A tryptophan, set just past the end of a β-strand, marks the binding site on this oomycete dynein light chain Tctex-type 1. An 89-residue minibinder rests against it and pairs its own strands 1 and 6 with strands of the target. All structures and changes in binding described here are computed predictions, and none has been confirmed by measurement.

Target: MEQNAAYEFHTIQDEVKKIAQEVPEQILAGHSYHAADVHQWASDISALCLKNLKNVANGSAGFKYIVNCTILQKRNAGFHTNSACFWDAARDGSVSIRWENATMTCVLTVYCISLQ

Starting binder: DSALFEKYKEEGKGSKEKNLLILHTLTYIDKDGNEVTPSFIAIVPYDAKPKVKLVVNGGELKEVSSGETVTVYKADDDSQVVAFLYPSN

Each variant is built on and compared with the template, the best design so far.

## Variant 1: K74E

Binder Lys74, on strand 5, leans on target His39. The K74E variant shows unchanged predicted binding. Glutamate keeps the contact, so the sign of the charge seems to matter little here.

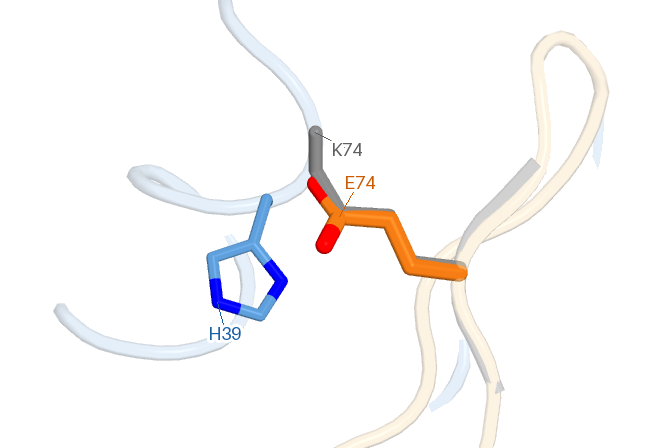
K74E beside target His39, with the old side chain gray, the new one orange and target residues blue. In every panel, a dashed line is a polar contact in that particular model; the description keeps to bonds found in a majority of the models.

## Variant 2: I29V

On strand 1, binder Ile29 touches target Ala77, and its backbone hydrogen-bonds to Arg75. It would seem that I29V leaves predicted affinity where it was. The hydrogen bond goes, but valine still reaches Ala77, which may suffice.

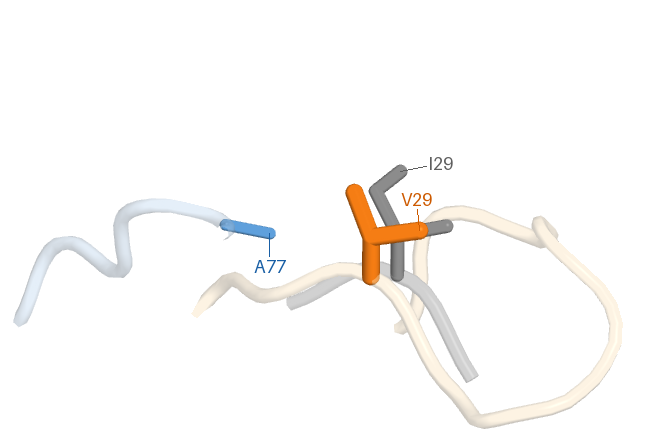
I29V beside target Ala77.

## Variant 3: A42S and S79N

Binder Ala42 grazes target Ile66, while binder Ser79 meets target Val38 and His39 and pairs backbones with Ile71. With A42S and S79N in place, the binder is predicted to match the template. Ser42 stays peripheral, and Asn79 adds a hydrogen bond to His39 without evident benefit.

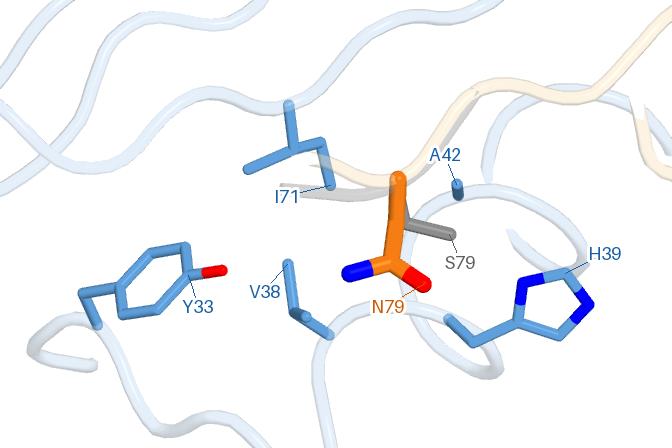
S79N near target Val38, His39 and Ile71.

## Variant 4: S79T

Binder Ser79, facing target Val38 and His39, now becomes threonine. With S79T, modelled binding stays where it was. Threonine preserves serine's contacts, suggesting there is room for its extra methyl group.

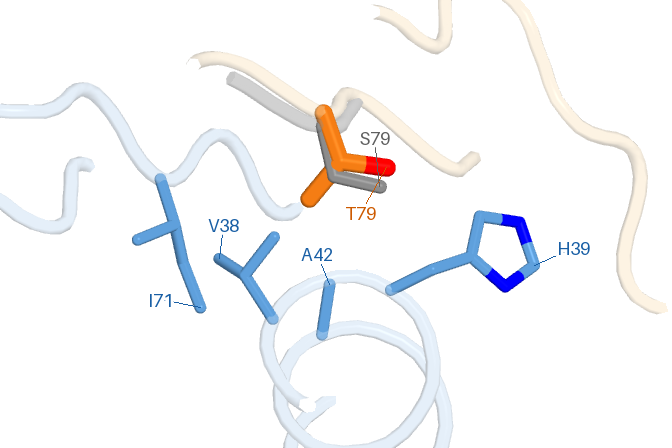
S79T near target Val38, His39 and Ile71.

## Variant 5: P87I

Binder Pro87, in the terminal loop, lies against target Leu115. Predicted binding with P87I holds. Isoleucine touches target Lys64 instead, apparently an even trade.

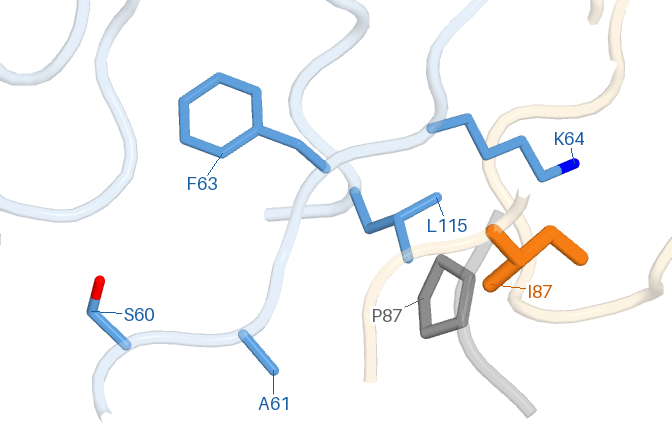
P87I near target Lys64 and Leu115.

## Variant 6: L26A

Binder Leu26, on strand 1, nestles among target Leu72, Phe79 and Thr81. The L26A variant's predicted grip is no tighter or looser than before. Alanine gives up most of that packing, so the contacts do not explain the tolerance. The starting binder remains the template.

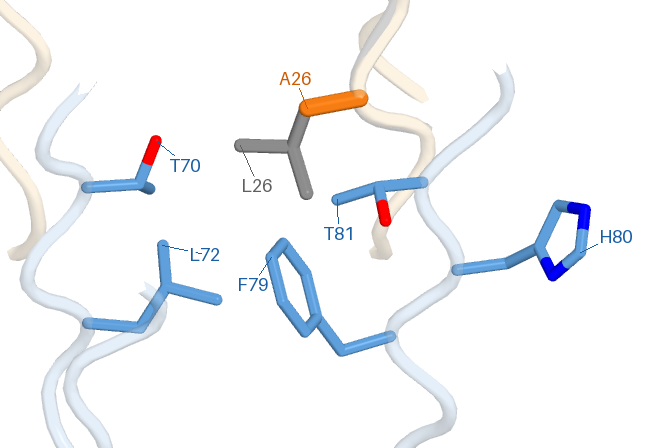
L26A near target Leu72, Phe79 and Thr81.

## Variant 7: G12I

Binder Gly12, in helix 1, makes no lasting contact with the target. The G12I variant shows better predicted binding and becomes the template. Isoleucine settles against target Phe86, as does binder Lys13, although binder Leu21 loses its packing there. Covering the aromatic ring with a hydrophobic side chain probably helps, and replacing flexible glycine may also steady the helix.

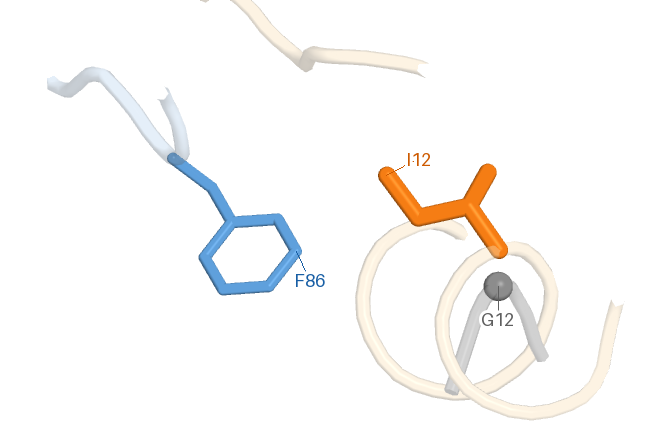
G12I beside target Phe86.

## Variant 8: I22W and D76W

Binder Ile22, on strand 1, fits against target Cys85, Trp87 and Tyr111, while binder Asp76 only brushes target Tyr33 and Ala35. It would seem that I22W and D76W leave predicted affinity far lower. Trp22 reaches target Ile66 and Ile113 but loses Trp87, and binder His24 and Phe40 lose some packing. Trp76 finds no stable partner. Crowding at position 22 is a plausible cause, though the pair does not isolate it.

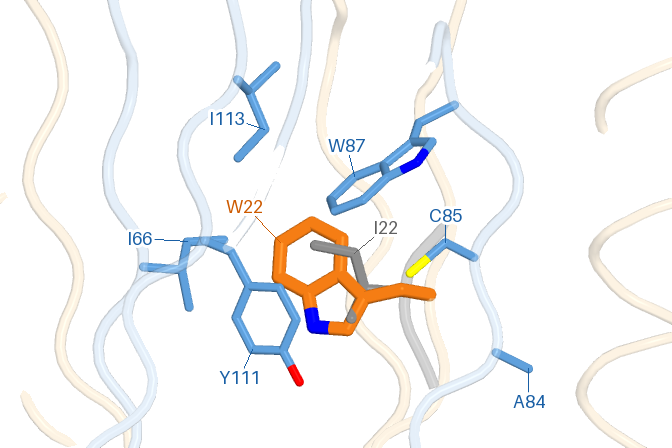
I22W among target Ile66, Cys85, Trp87, Tyr111 and Ile113.

## Variant 9: I22M

Here binder Ile22 changes alone, in its niche of target Cys85, Trp87 and Tyr111. With I22M in place, the binder is predicted to underperform the template. Methionine retains only Tyr111. Both replacements are hydrophobic and both lose Trp87, which suggests that this niche needs isoleucine's compact, branched shape.

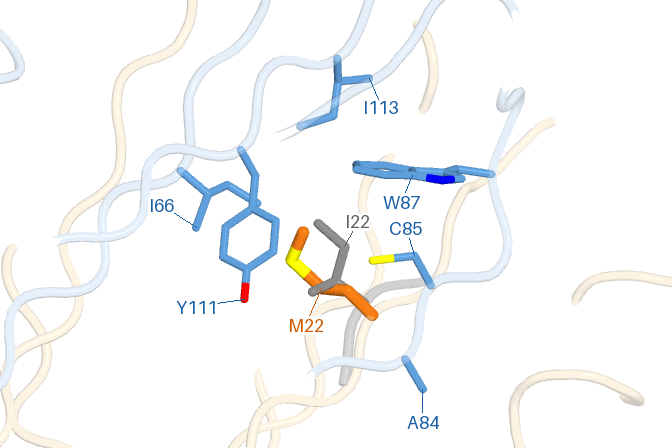
I22M among target Cys85, Trp87 and Tyr111.

## Variant 10: Y46K and D77N

Binder Tyr46 hydrogen-bonds to target Asp92 and the Asp88 backbone and touches Ile113. In another loop, binder Asp77 contacts target Tyr33 and forms a salt bridge with Arg75. When it comes to Y46K and D77N, computed binding stays where it was. Lys46 makes a salt bridge with Asp92 but sits near the like charge of target Arg91, while Asn77 hydrogen-bonds to target Gln73 and Arg75. The polar gains and losses may cancel.

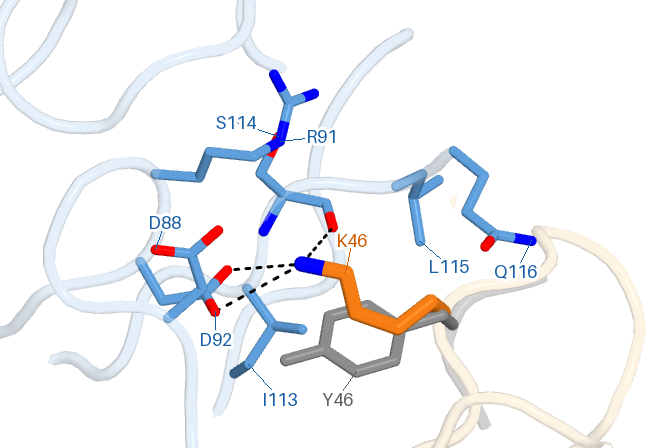
Y46K near target Asp88, Arg91 and Asp92.

## Variant 11: K9A

Binder Lys9, in helix 1, lies against target Phe86. Predicted binding with K9A worsens. Alanine scarcely reaches the ring, and other contacts are unchanged. Lysine has a long hydrocarbon stem beneath its charge, and that stem probably supplies useful packing.

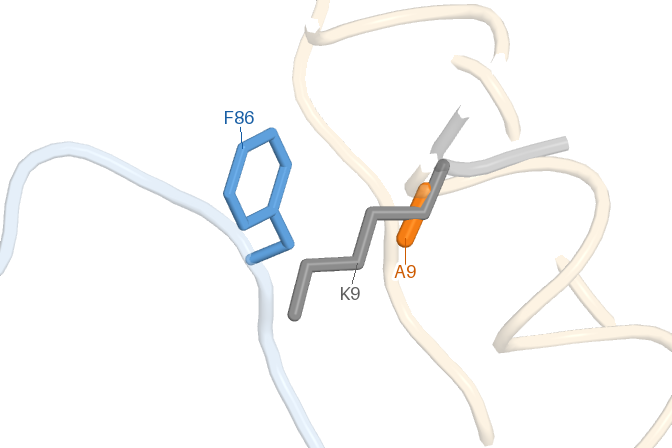
K9A beside target Phe86.

## Variant 12: H24M and Y46W

Binder His24, on strand 1, hydrogen-bonds to target Asn68 and Tyr111 and touches Thr109, while binder Tyr46 engages target Asp88, Asp92 and Ile113. With H24M and Y46W, the modelled grip is looser than before. Met24 now touches only target Thr81, and Trp46 only target Gln116. Lost hydrogen bonds are a likely cost, but either mutation could be responsible.

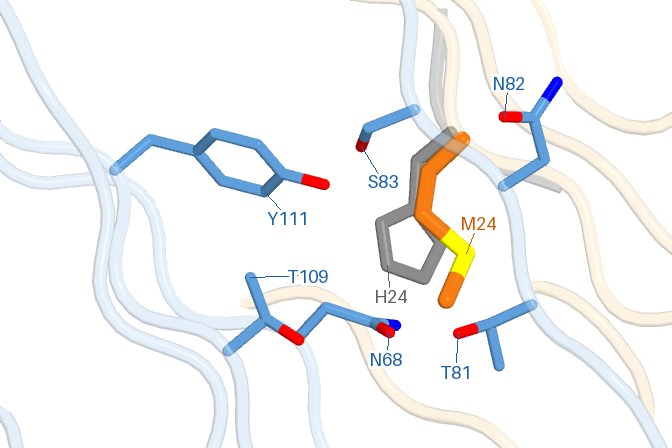
H24M near target Asn68, Thr81, Thr109 and Tyr111.

## Variant 13: P50K and D78V

Binder Pro50, in a loop, has no persistent target contact, and binder Asp78, on strand 6, hydrogen-bonds through its backbone to target Tyr33. The variant with P50K and D78V shows better predicted binding, so both join G12I in the template. The Lys50 backbone bonds to target Lys64, which loses its salt bridge to binder Asp47 and its bond to binder Lys49. Val78 keeps the Tyr33 bond and adds contact with target Leu72. Nonpolar packing by strand-favoring valine, a rearranged loop, or both could explain the gain.

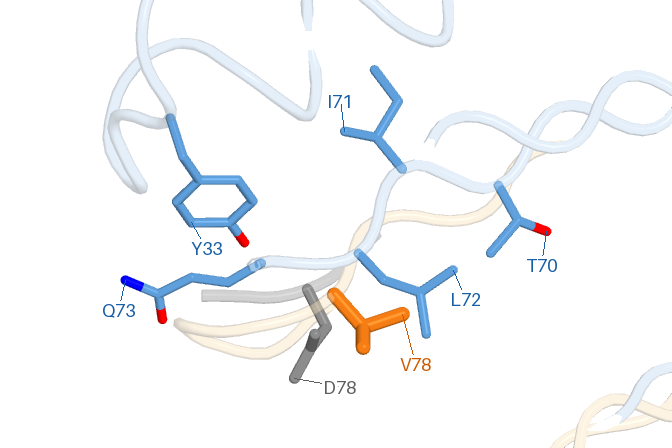
D78V near target Tyr33 and Leu72.

## Variant 14: L23N and V81I

Binder Leu23 touches and pairs backbones with target Ala84. Binder Val81 pairs with target Cys69 and contacts target Ala42. It would seem that L23N and V81I leave predicted affinity where it was. Asn23 loses side-chain packing, while Ile81 extends to target His39 and Ser43. Backbone pairing survives, and the side-chain effects may offset each other.

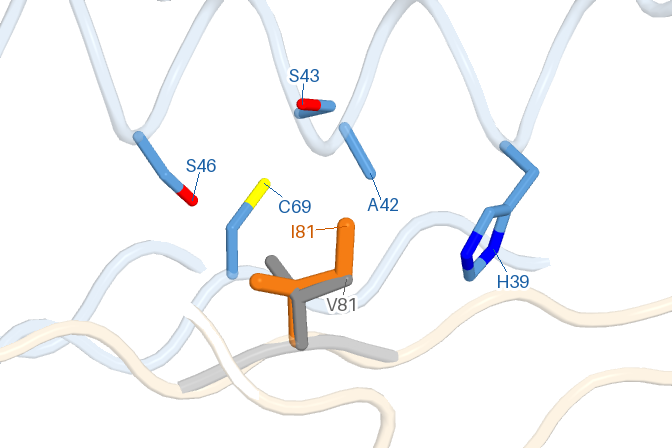
V81I near target His39, Ala42 and Ser43.

## Variant 15: K9R and Y46W

Binder Lys9 rests on target Phe86, and binder Tyr46 bonds to target Asp88 and Asp92. With K9R and Y46W in place, the binder is expected to match the template. Arginine keeps the Phe86 contact, consistent with a need for length. Trp46 lies along target Leu115 and Gln116 and bonds to the Ser114 backbone. This tolerance points toward H24M as the liability in variant 12, although the template and partner mutation differ.

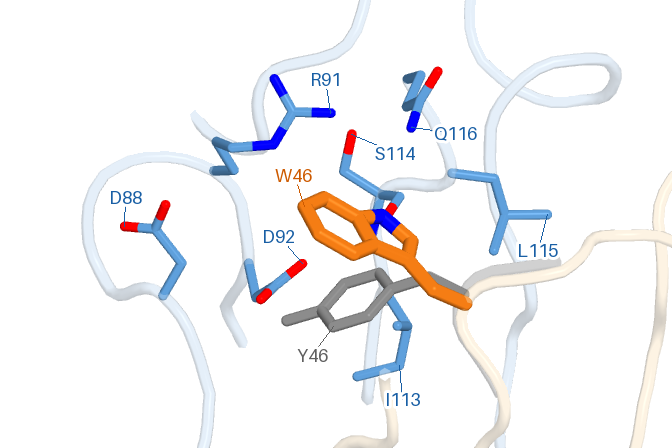
Y46W near target Asp92, Ser114, Leu115 and Gln116.

## Variant 16: K13R

Binder Lys13 also touches target Phe86 from helix 1. With K13R, predicted binding stays where it was. Arginine maintains the contact, presumably because it offers a similar long stem.

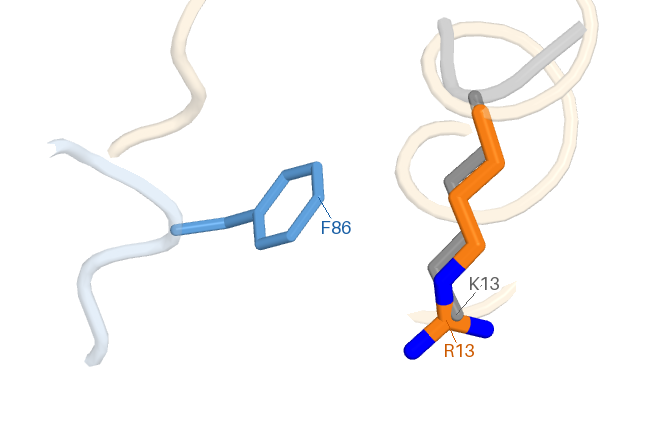
K13R beside target Phe86.

## Variant 17: D76A

In the current template, binder Asp76 hydrogen-bonds through its backbone to target Tyr33. Modelled binding with D76A holds. Alanine makes the same bond, so the acidic side chain appears dispensable.

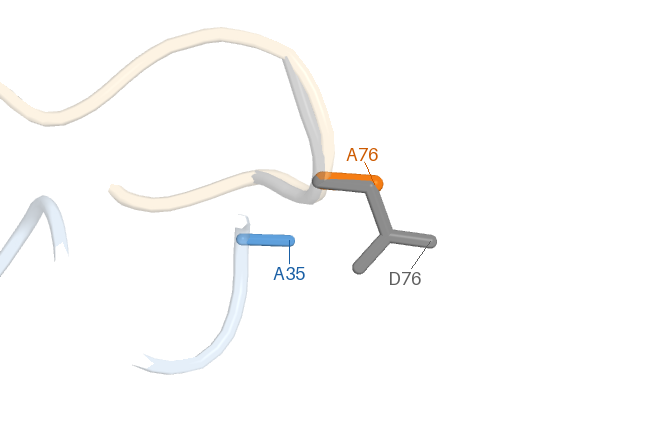
D76A near target Ala35.

## Variant 18: K74Y

Binder Lys74 still sits against target His39. The K74Y variant's predicted grip is no tighter or looser than before. Tyrosine keeps that contact, as glutamate does. Binder His24 loses packing with target Thr109 and Tyr111 but retains its hydrogen bonds, hinting that these matter more.

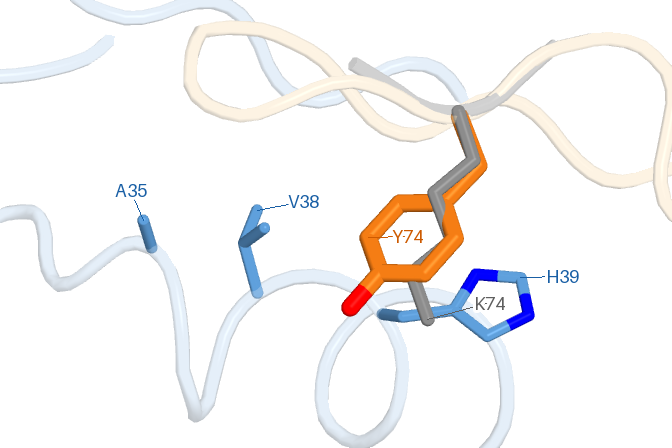
K74Y near target Ala35, Val38 and His39.

## The final design and its interface

The best design carries G12I, P50K and D78V, and is predicted to bind far better than the start, with a confidently modelled interface.

Final binder: DSALFEKYKEEIKGSKEKNLLILHTLTYIDKDGNEVTPSFIAIVPYDAKKKVKLVVNGGELKEVSSGETVTVYKADDVSQVVAFLYPSN

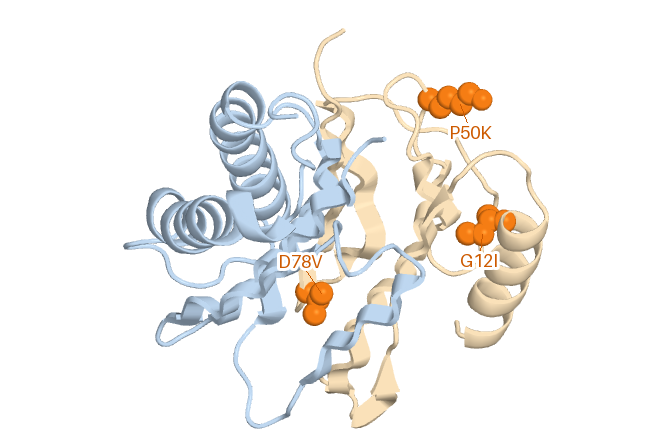
The final complex, with the target pale blue, the binder pale orange and side chains that differ from the start as orange spheres.

The predictions favor a binder that pairs strands 1 and 6 with the target's backbone and covers the nonpolar surface nearby. Around target Phe86, they favor hydrophobic isoleucine at binder position 12 and long lysine or arginine at 9, with either also accepted at 13. They favor isoleucine at binder position 22, against target Cys85, Trp87 and Tyr111, and probably histidine at 24, hydrogen-bonding to target Asn68 and Tyr111. Binder Val78, against target Leu72, and binder Lys50 are supported as a pair.

Binder positions 46, 74 and 79 appear to accept varied side chains. The changes to avoid are shortening position 9 to alanine, putting a flexible or probably a bulky residue at 22, and removing the hydrogen bonds at 24 and 46 together.